Mutating a minibinder against a bacterial DUF4279 domain-containing protein

Target sequence: MSAFDPDYASCAYTHVWLRVMHESLDLDEVTNLLGVEPTSTQAAGDLATLKPGRKRRQPGWFLDSREHVSSLDSRHHVQWLLERISGRGPALAELLSRGYLVDICCRWDSSWGNGGPTMDPSQMTQLGQLGVDFWFDVYLAQDQEPEA

Starting binder: GYIRIQIRIIFSPDGIRFDIRIIFPSGRVIDLMIQVSRDGRVRIEIIGVYDYDDYDDYDDFDYYDYYR

Predicted starting complex, target first:
């Protein structure tokens, strides 16, 4: 536990988010089943905040550590999420049974093209008990130079 | 340019499975799987190696698009 490193030098950016998606997303249904308010939502065709003019393909309900956790250690972001959805496995299973796509994703961007997110054994157990897939989405930067 | 690595972790009573997709700036993709069984055996399998021609990298790497 004391081995968490919020200033992990190999990481440039990380966040963890629960994603609940469906072509016909019912925001109130998801919120009521989980008993947790989303940090953000997305409608079909919404513009991506990082790339003007790009439209998102599916509606989404998100519980995202972004802007709530300022650590470069992905385990702090996982901890933030688990504190909010621990014990919600049955609700997540119900959403899956209703046709929602449900998973948890850790975005992890390298500073220099090496390293990677670290996972705590206790957190792995808790994530497994939720019954949804867990993803790492890793971007290995190669010197951060713009391509010619 | 960057290398994008997507790792899906599947937990089961029989062990842990990792489905891994490596996406190169060129559009080359390597899909592989690692399975670690409860008894400690490890299986590694290359699932596929292929190229996506010149499709808009932004659409292919938009983090909502891999739910298709």
């Amino acid at each position: 536990m004391s081995a968490f490193d919020p200033d992990y030098a190999s990481c440039a950016y990380t966040h963890v988010w629960l994603r609940v998606m469906h072509e016909s997303l019912d925001l109130d249904e998801v919120t009521n089943l989980l008993g947790v308010e989303p940090t953000s939502t997305q409608a079909a065709g919404d513009l991506a905040t990082l790339k003007p003019g790009r439209k998102r393909r599916q509606p989404g309900w998100f519980l995202d550590s972004r802007e709530h956790v300022s650590s470069l250690d992905s385990r702090h972001h996982v901890q933030w999420l688990l504190e909010r959805i621990s014990g919600r496995g049955p609700a997540l299973a119900e959403l899956l049974s209703r046709g929602y796509l449900v998973d948890i994703c850790c975005r992890w961007d390298s500073s220099w093209g090496n390293g990677g997110p670290t996972m705590d054994p206790s957190q792995m157990t808790q994530l497994g008990q939720l019954g949804v897939d867990f993803w790492f989405d890793v971007y290995l930067a190669q010197d951060q130079e713009p391509e010619a | 340019g960057y290398i994008r690595i997507q790792i899906r972790i599947i937990f089961s009573p029989d062990g842990i499975r990792f489905d891994i997709r490596i996406i190169f700036p060129s559009g080359r993709v390597i899909d592989l799987m690692i399975q670690v069984s409860r008894d400690g055996r490890v299986r590694i399998e290359i699932i596929g190696v292929y190229d996506y021609d010149d499709y808009d990298d932004y659409d292919d790497f938009d983090y909502y698009d891999y739910y298709r």

Every structure here is predicted, and every outcome is computed from the modelled interface rather than measured.

1. Tyr63→Asp, in the binder's C-terminal loop, makes the modelled interaction stronger. The tyrosine only grazes target Arg19 and Asp137, whereas the aspartate, in a shifted pose, hydrogen-bonds through its backbone to target Arg56. A negative charge plausibly suits this basic target loop. This candidate becomes the running best.

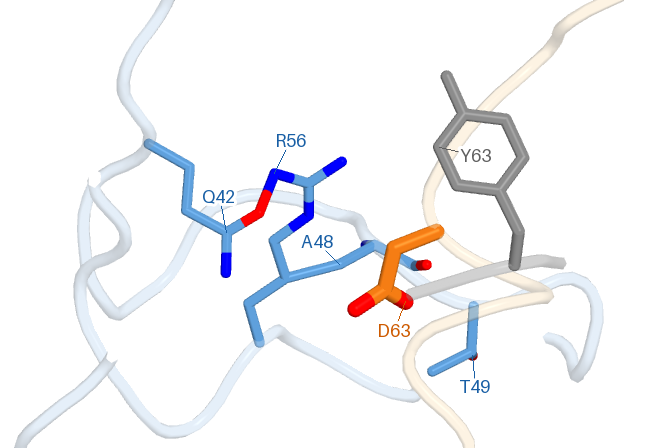
Tyr63→Asp near target Gln42 and Arg56, with the old binder overlaid on the new pose, the old side chain gray, the new orange and target residues blue. These views use one predicted model apiece and draw its polar contacts as dashes; some don't hold up in repeat predictions, and the text doesn't count them.

2. Arg43→Ser with Tyr66→Asp is expected to hurt. Binder position 43 has no stable contact either way. Tyr66 rests against target Trp17 and Arg107, while the aspartate finds no partner as the pose moves. Lost aromatic packing may be the cost, though the mutations are not separated.

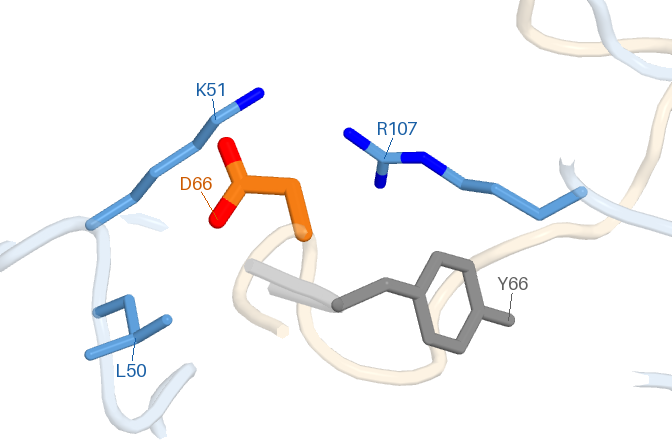
Tyr66→Asp near target Leu50, Lys51 and Arg107, with the old binder overlaid.

3. With Ile7→Asn, Ile9→Val, Tyr55→Trp and Phe61→Arg, the modelled interaction gets much weaker. The binder's first strand keeps its backbone pairing, but the shorter Val9 stops packing against target Phe134. Position 61 leaves target Arg19, Cys105, Trp135 and Asp137 for Tyr139, bringing a positive charge near target Arg107. Poorer packing and repulsion probably both contribute.

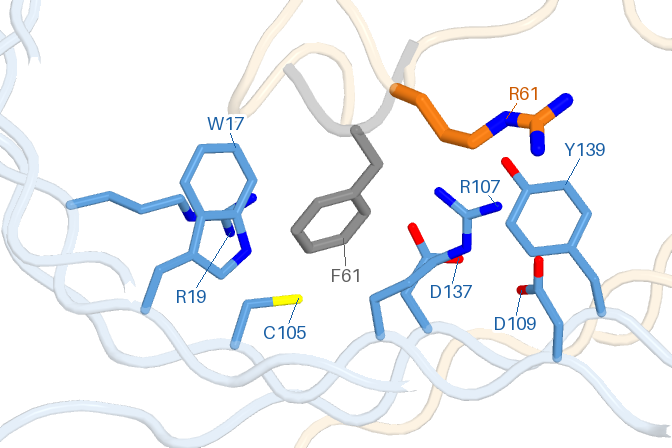
Phe61→Arg among target Arg19, Cys105, Arg107 and Tyr139.

4. Arg8→Trp, on the first strand, weakens the modelled interaction. The indole still lies against target Asp133 and Trp135 and also reaches Asp103, but cannot replace the salt bridge to Asp133. Binder Ile9 and Phe11 lose packing with target Phe134 and Gly128, respectively. Charge seems more useful here than bulk.

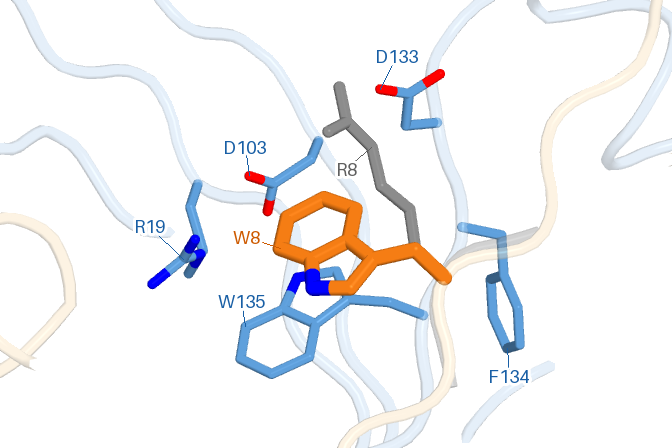
Arg8→Trp beside target Asp103, Asp133 and Trp135.

5. Asp63→Gln and Tyr66→Glu are expected to hurt badly. Gln63 trades the backbone hydrogen bond with target Arg56 for one with Gln42, and touches target Met21 and Arg57. Glu66 gives up the ring's contacts with target Trp17 and Arg107 and approaches target Asp64, which likely repels it.

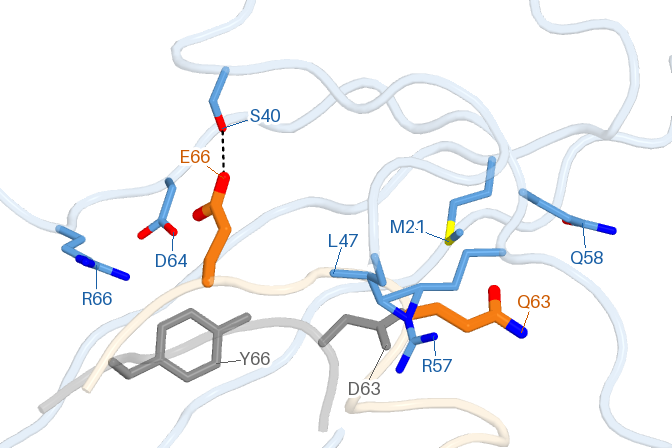
Asp63→Gln and Tyr66→Glu with target Met21, Arg57 and Asp64.

6. The modelled interaction gets stronger with Ile3→Thr, Ser26→Asp, Asp51→Tyr and Arg68→His. Thr3 preserves the backbone pairing with target Leu140, and the other mutated positions have no lasting contact before or after. The pose shifts and binder Asp63 meets target Arg57, but the contacts do not clearly explain the gain. All four mutations enter the running best.

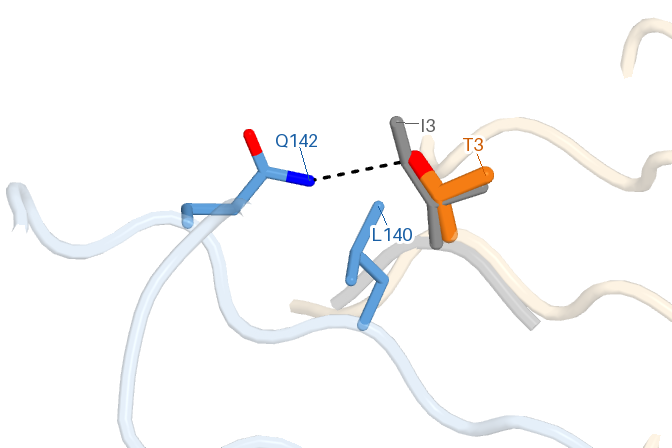
Ile3→Thr beside target Leu140 and Gln142.

7. Combining Ile5→Leu, Asp60→Gly, Tyr64→Phe and Tyr66→Gly weakens the modelled interaction. Side chain 5 moves from target Leu140 to Val138, while Phe64 retains the tyrosine's neighbours and adds target Ser40. Gly60 loses a faint contact with target Arg19, and binder Asp63 leaves target Arg57. The glycines may make the loop too flexible.

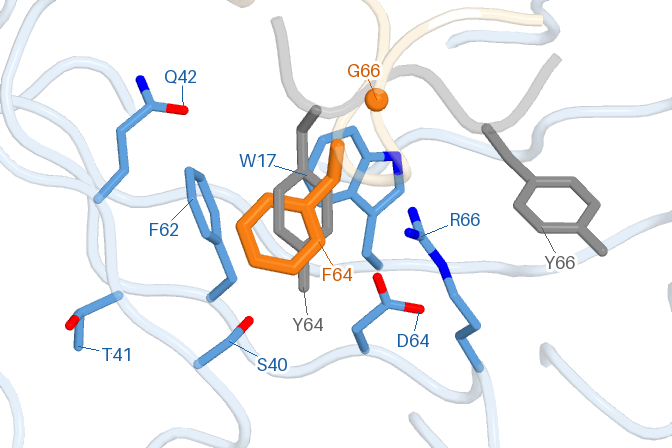
Tyr64→Phe and Tyr66→Gly near target Trp17, Ser40, Phe62 and Arg66.

8. Gln6→Leu with Tyr66→Asp is expected to help. Leu6 settles against target Asp137, which the glutamine only brushes. Tyr66 has no stable partner in the running best, whereas Asp66 hydrogen-bonds to target Thr49 and Leu50 and forms salt bridges with target Arg54 and Arg56. Binder Asp63 also gains hydrogen bonds to target Gln42 and Arg56. Unlike in candidate 2, the aspartate sacrifices no packing and reaches the basic loop, which may explain the difference. Both mutations carry forward.

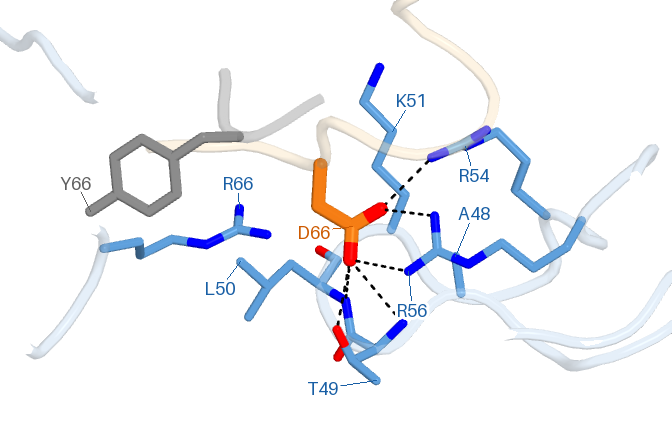
Tyr66→Asp with target Thr49, Leu50, Arg54 and Arg56.

9. Tyr67→Glu leaves the modelled interaction about the same. Either residue touches target Leu50, so the ring appears dispensable. Glu67 adds a backbone hydrogen bond to target Arg107, while binder Ile9 loses target Met124. The running best keeps Tyr67.

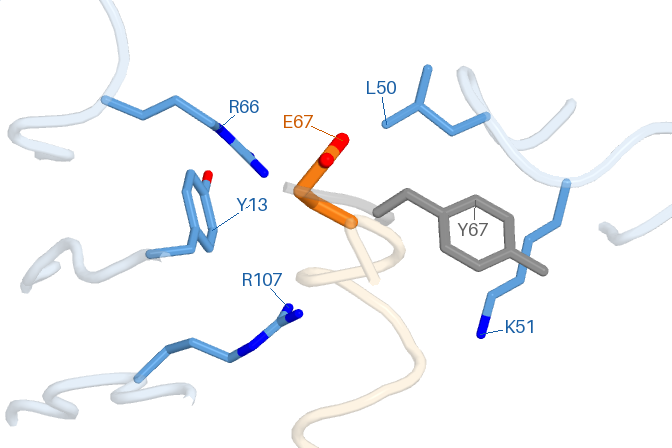
Tyr67→Glu near target Leu50 and Arg107.

10. Arg8→Asn, Phe11→Met, Tyr64→Glu and Tyr67→Leu make the modelled interaction far weaker. Asn8 replaces the salt bridge to target Asp133 with a hydrogen bond, Met11 misses target Met124, and Leu67 leaves target Leu50. Glu64 loses the tyrosine's packing against target Trp17 and Phe62 and its hydrogen bonds to target Arg56, Asp64 and Arg66. Extra negative charge apparently cannot offset these losses.

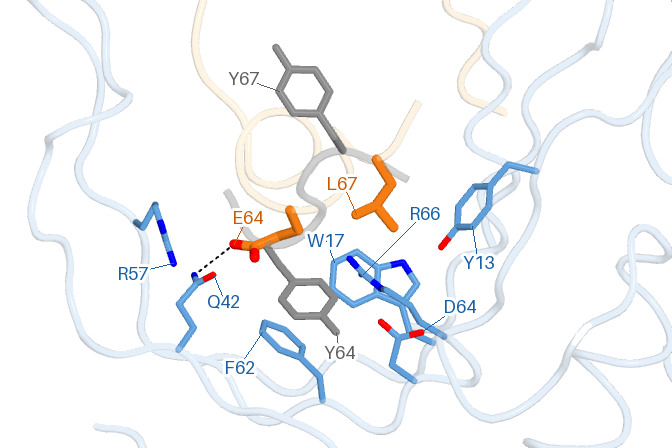
Tyr64→Glu and Tyr67→Leu near target Trp17, Phe62, Asp64 and Arg66.

11. Tyr2→Leu, Phe11→His, Asp63→Lys and Asp65→Arg are expected to hurt greatly. Leu2 stays on target Tyr139, but His11 scarcely reaches the target helix. Lys63 loses the whole network with target Gln42 and Arg56 through Gln58. Arg65 loses target His15 and Trp17, along with salt bridges to target Arg66 and Arg107. This basic surface probably repels the reversed charges.

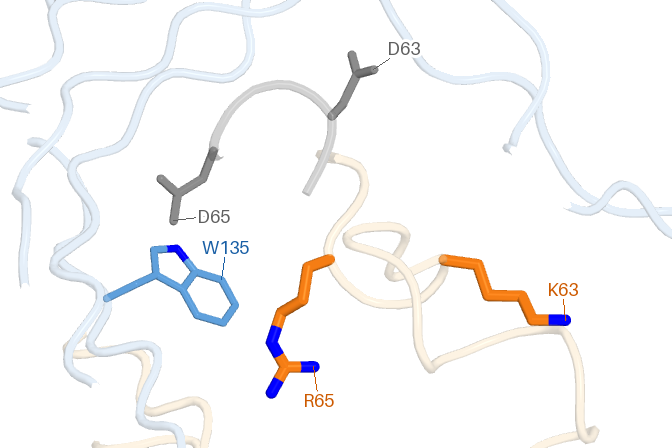
Asp63→Lys and Asp65→Arg with target Trp135, the old binder overlaid.

12. After Arg4→Lys, Ile7→Leu, Arg8→Leu and Asp63→His, the modelled interaction is much weaker. Lys4 preserves the bonds to target Asp137 and Tyr139, and Leu7 remains against target Phe136. The likelier causes are Leu8, which cannot form a salt bridge with target Asp133, and His63, which keeps only a glancing contact with target Gln42.

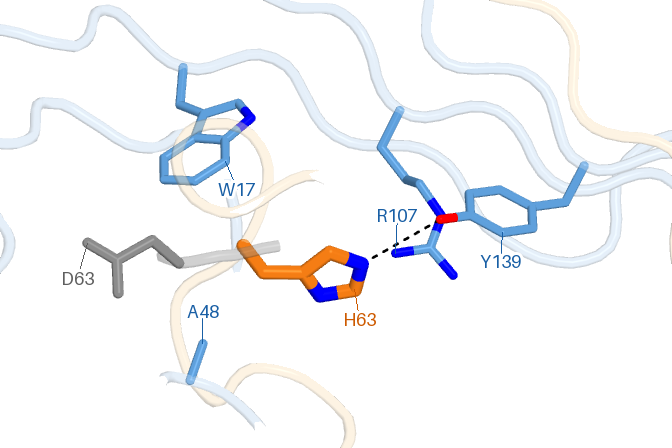
Asp63→His with target Trp17, Ala48, Arg107 and Tyr139, the old binder overlaid.

13. The combination of Gly1→Met, Phe61→Tyr, Asp63→Tyr and His68→Arg is expected to hurt. Met1 lies against target Gln142, and position 68 moves from target Arg107 to Tyr13. Tyr61 retains only target Trp135 from the phenylalanine's broad footprint, while Tyr63 exchanges the aspartate's polar network for target Met21. These losses in the loop plausibly dominate.

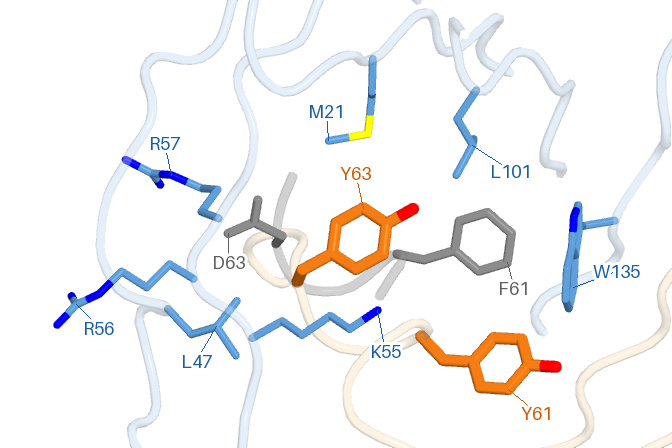
Asp63→Tyr and Phe61→Tyr near target Met21, Arg56, Arg57 and Trp135.

14. His68→Arg alone makes little difference to the modelled interaction. The histidine's hydrogen bond to target Arg107 gives way to a salt bridge with target Asp109 and contact with target Tyr139. The new positive charge also sits close to Arg107, perhaps cancelling the benefit. His68 stays.

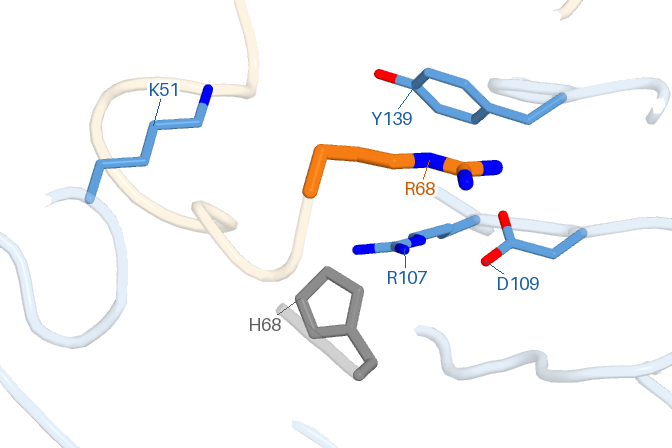
His68→Arg beside target Arg107, Asp109 and Tyr139, with the old binder overlaid.

15. With His68→Tyr, the modelled interaction gets weaker. The terminal residue loses its hydrogen bond to target Arg107 and leans on target Arg66 instead. Binder Phe61 also separates from target Trp17, Arg19 and Cys105, suggesting that the disturbance spreads along the loop.

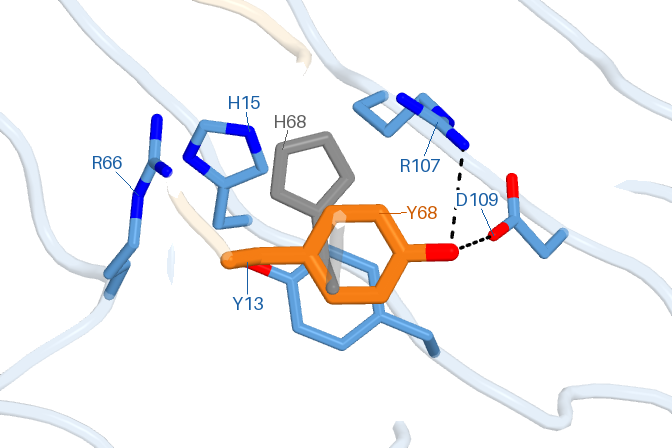
His68→Tyr near target Tyr13, Arg66 and Arg107.

16. Asp65→Glu is expected to hurt. The aspartate engages target His15, Trp17, Arg66 and Arg107, but the glutamate only skims Arg66. Binder Asp63 also loses its hydrogen bonds to target Gln42 and Arg56. Since the charge is unchanged, the extra methylene probably spoils the fit.

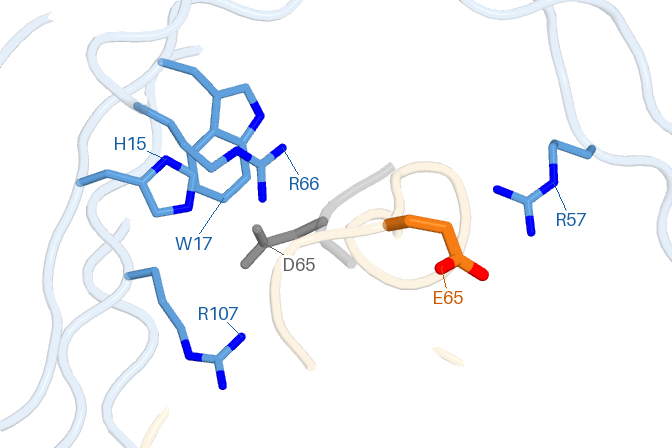
Asp65→Glu among target His15, Trp17, Arg66 and Arg107.

17. Tyr51→Asp and Asp63→Leu weaken the modelled interaction. Position 51 makes no stable contact in either form. Leucine resembles aspartate in shape but lacks its charge and hydrogen-bonding oxygens, and it finds no partner on the target, which is the likelier cause. Binder Phe61 again leaves target Trp17, Arg19 and Cys105.

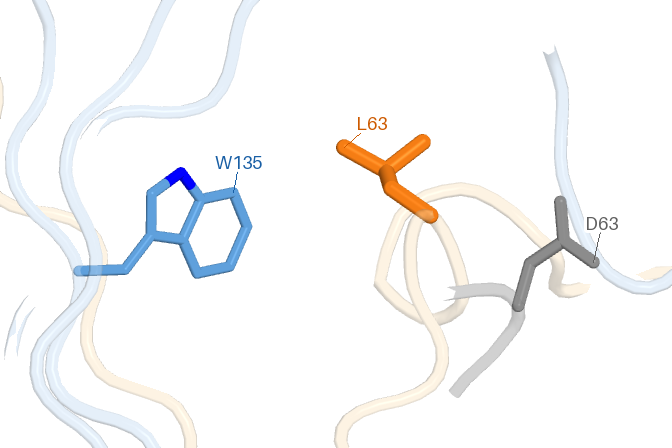
Asp63→Leu with target Trp135, the old binder overlaid.

18. Arg8→Gly with Asp66→Ser is expected to hurt severely. Gly8 has no side chain to pair with target Asp133 or cover target Trp135, and may loosen the strand. Ser66 keeps none of the aspartate's bonds to target Thr49, Leu50, Arg54 and Arg56. Strand and loop lose contacts together, so neither mutation can be singled out.

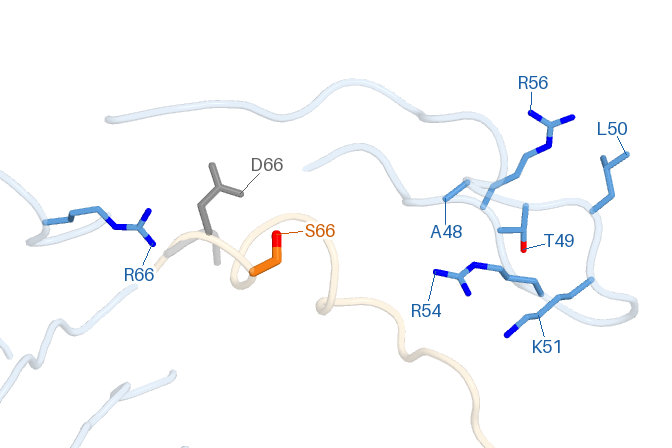
Asp66→Ser near target Thr49, Leu50, Arg54 and Arg56.

19. The modelled interaction gets weaker with Met33→Arg, Asp62→Ser, Asp63→Phe and His68→Arg. Position 33 has no regular partner either way. Ser62 loses the backbone hydrogen bond to target Arg54, Phe63 replaces none of the aspartate's contacts, and Arg68 merely brushes target Arg66. A less acidic binder loop seems to hold less well to this basic region.

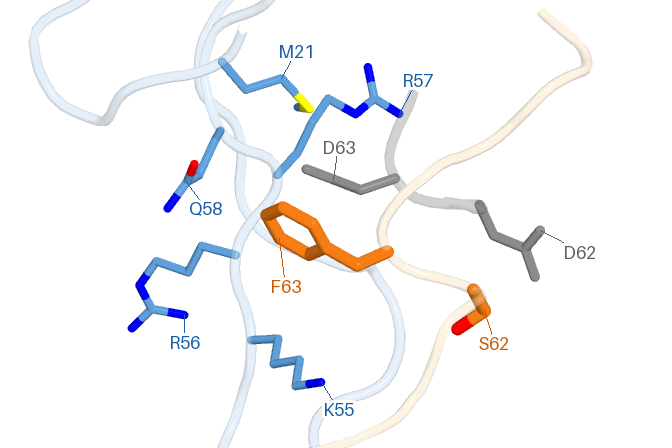
Asp63→Phe and Asp62→Ser near target Lys55, Arg56 and Arg57, with the old binder overlaid.

Candidate 8 is the best overall, with a far stronger modelled interaction than the start. It carries Ile3→Thr, Gln6→Leu, Ser26→Asp, Asp51→Tyr, Tyr63→Asp, Tyr66→Asp and Arg68→His.

Final binder: GYTRILIRIIFSPDGIRFDIRIIFPDGRVIDLMIQVSRDGRVRIEIIGVYYYDDYDDYDDFDDYDDYH

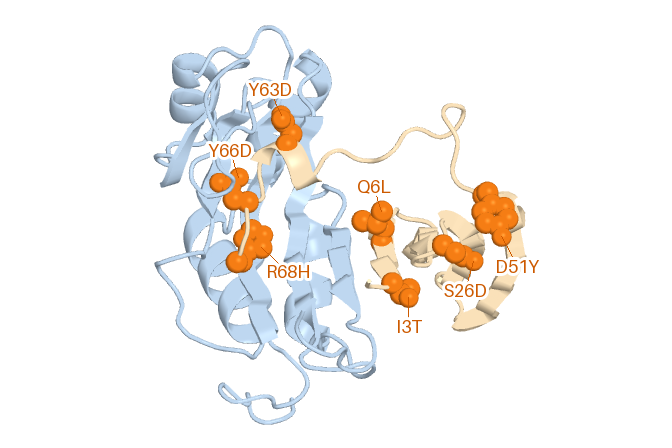
The final complex, with the target pale blue, the binder pale orange and side chains that differ from the start as orange spheres.

The predictions favor a binder that holds this target with both a strand and a loop. Binder positions 3, 5, 7 and 9 pair through their backbones with target Leu140, Val138, Phe136 and Phe134. Hydrophobic Ile7, Ile9 and Phe11 on the binder cover those phenylalanines and the target helix around Met124, while binder Arg4 and Arg8 complement target Asp137 and Asp133.

In the binder's loop, the predictions favor aromatic rings at 61 and 64, near target Trp17, and short acidic side chains at 63, 65 and 66, facing the target's arginines. Single mutations support Arg8, Asp63 and Asp65, whereas the evidence for Phe61, Tyr64 and Asp66 comes from combinations. Glutamate at 67 and arginine at 68 are tolerated. The predictions disfavor removing the charge at 8, neutralizing or reversing the loop's anchoring aspartates, lengthening Asp65, and placing tyrosine at 68.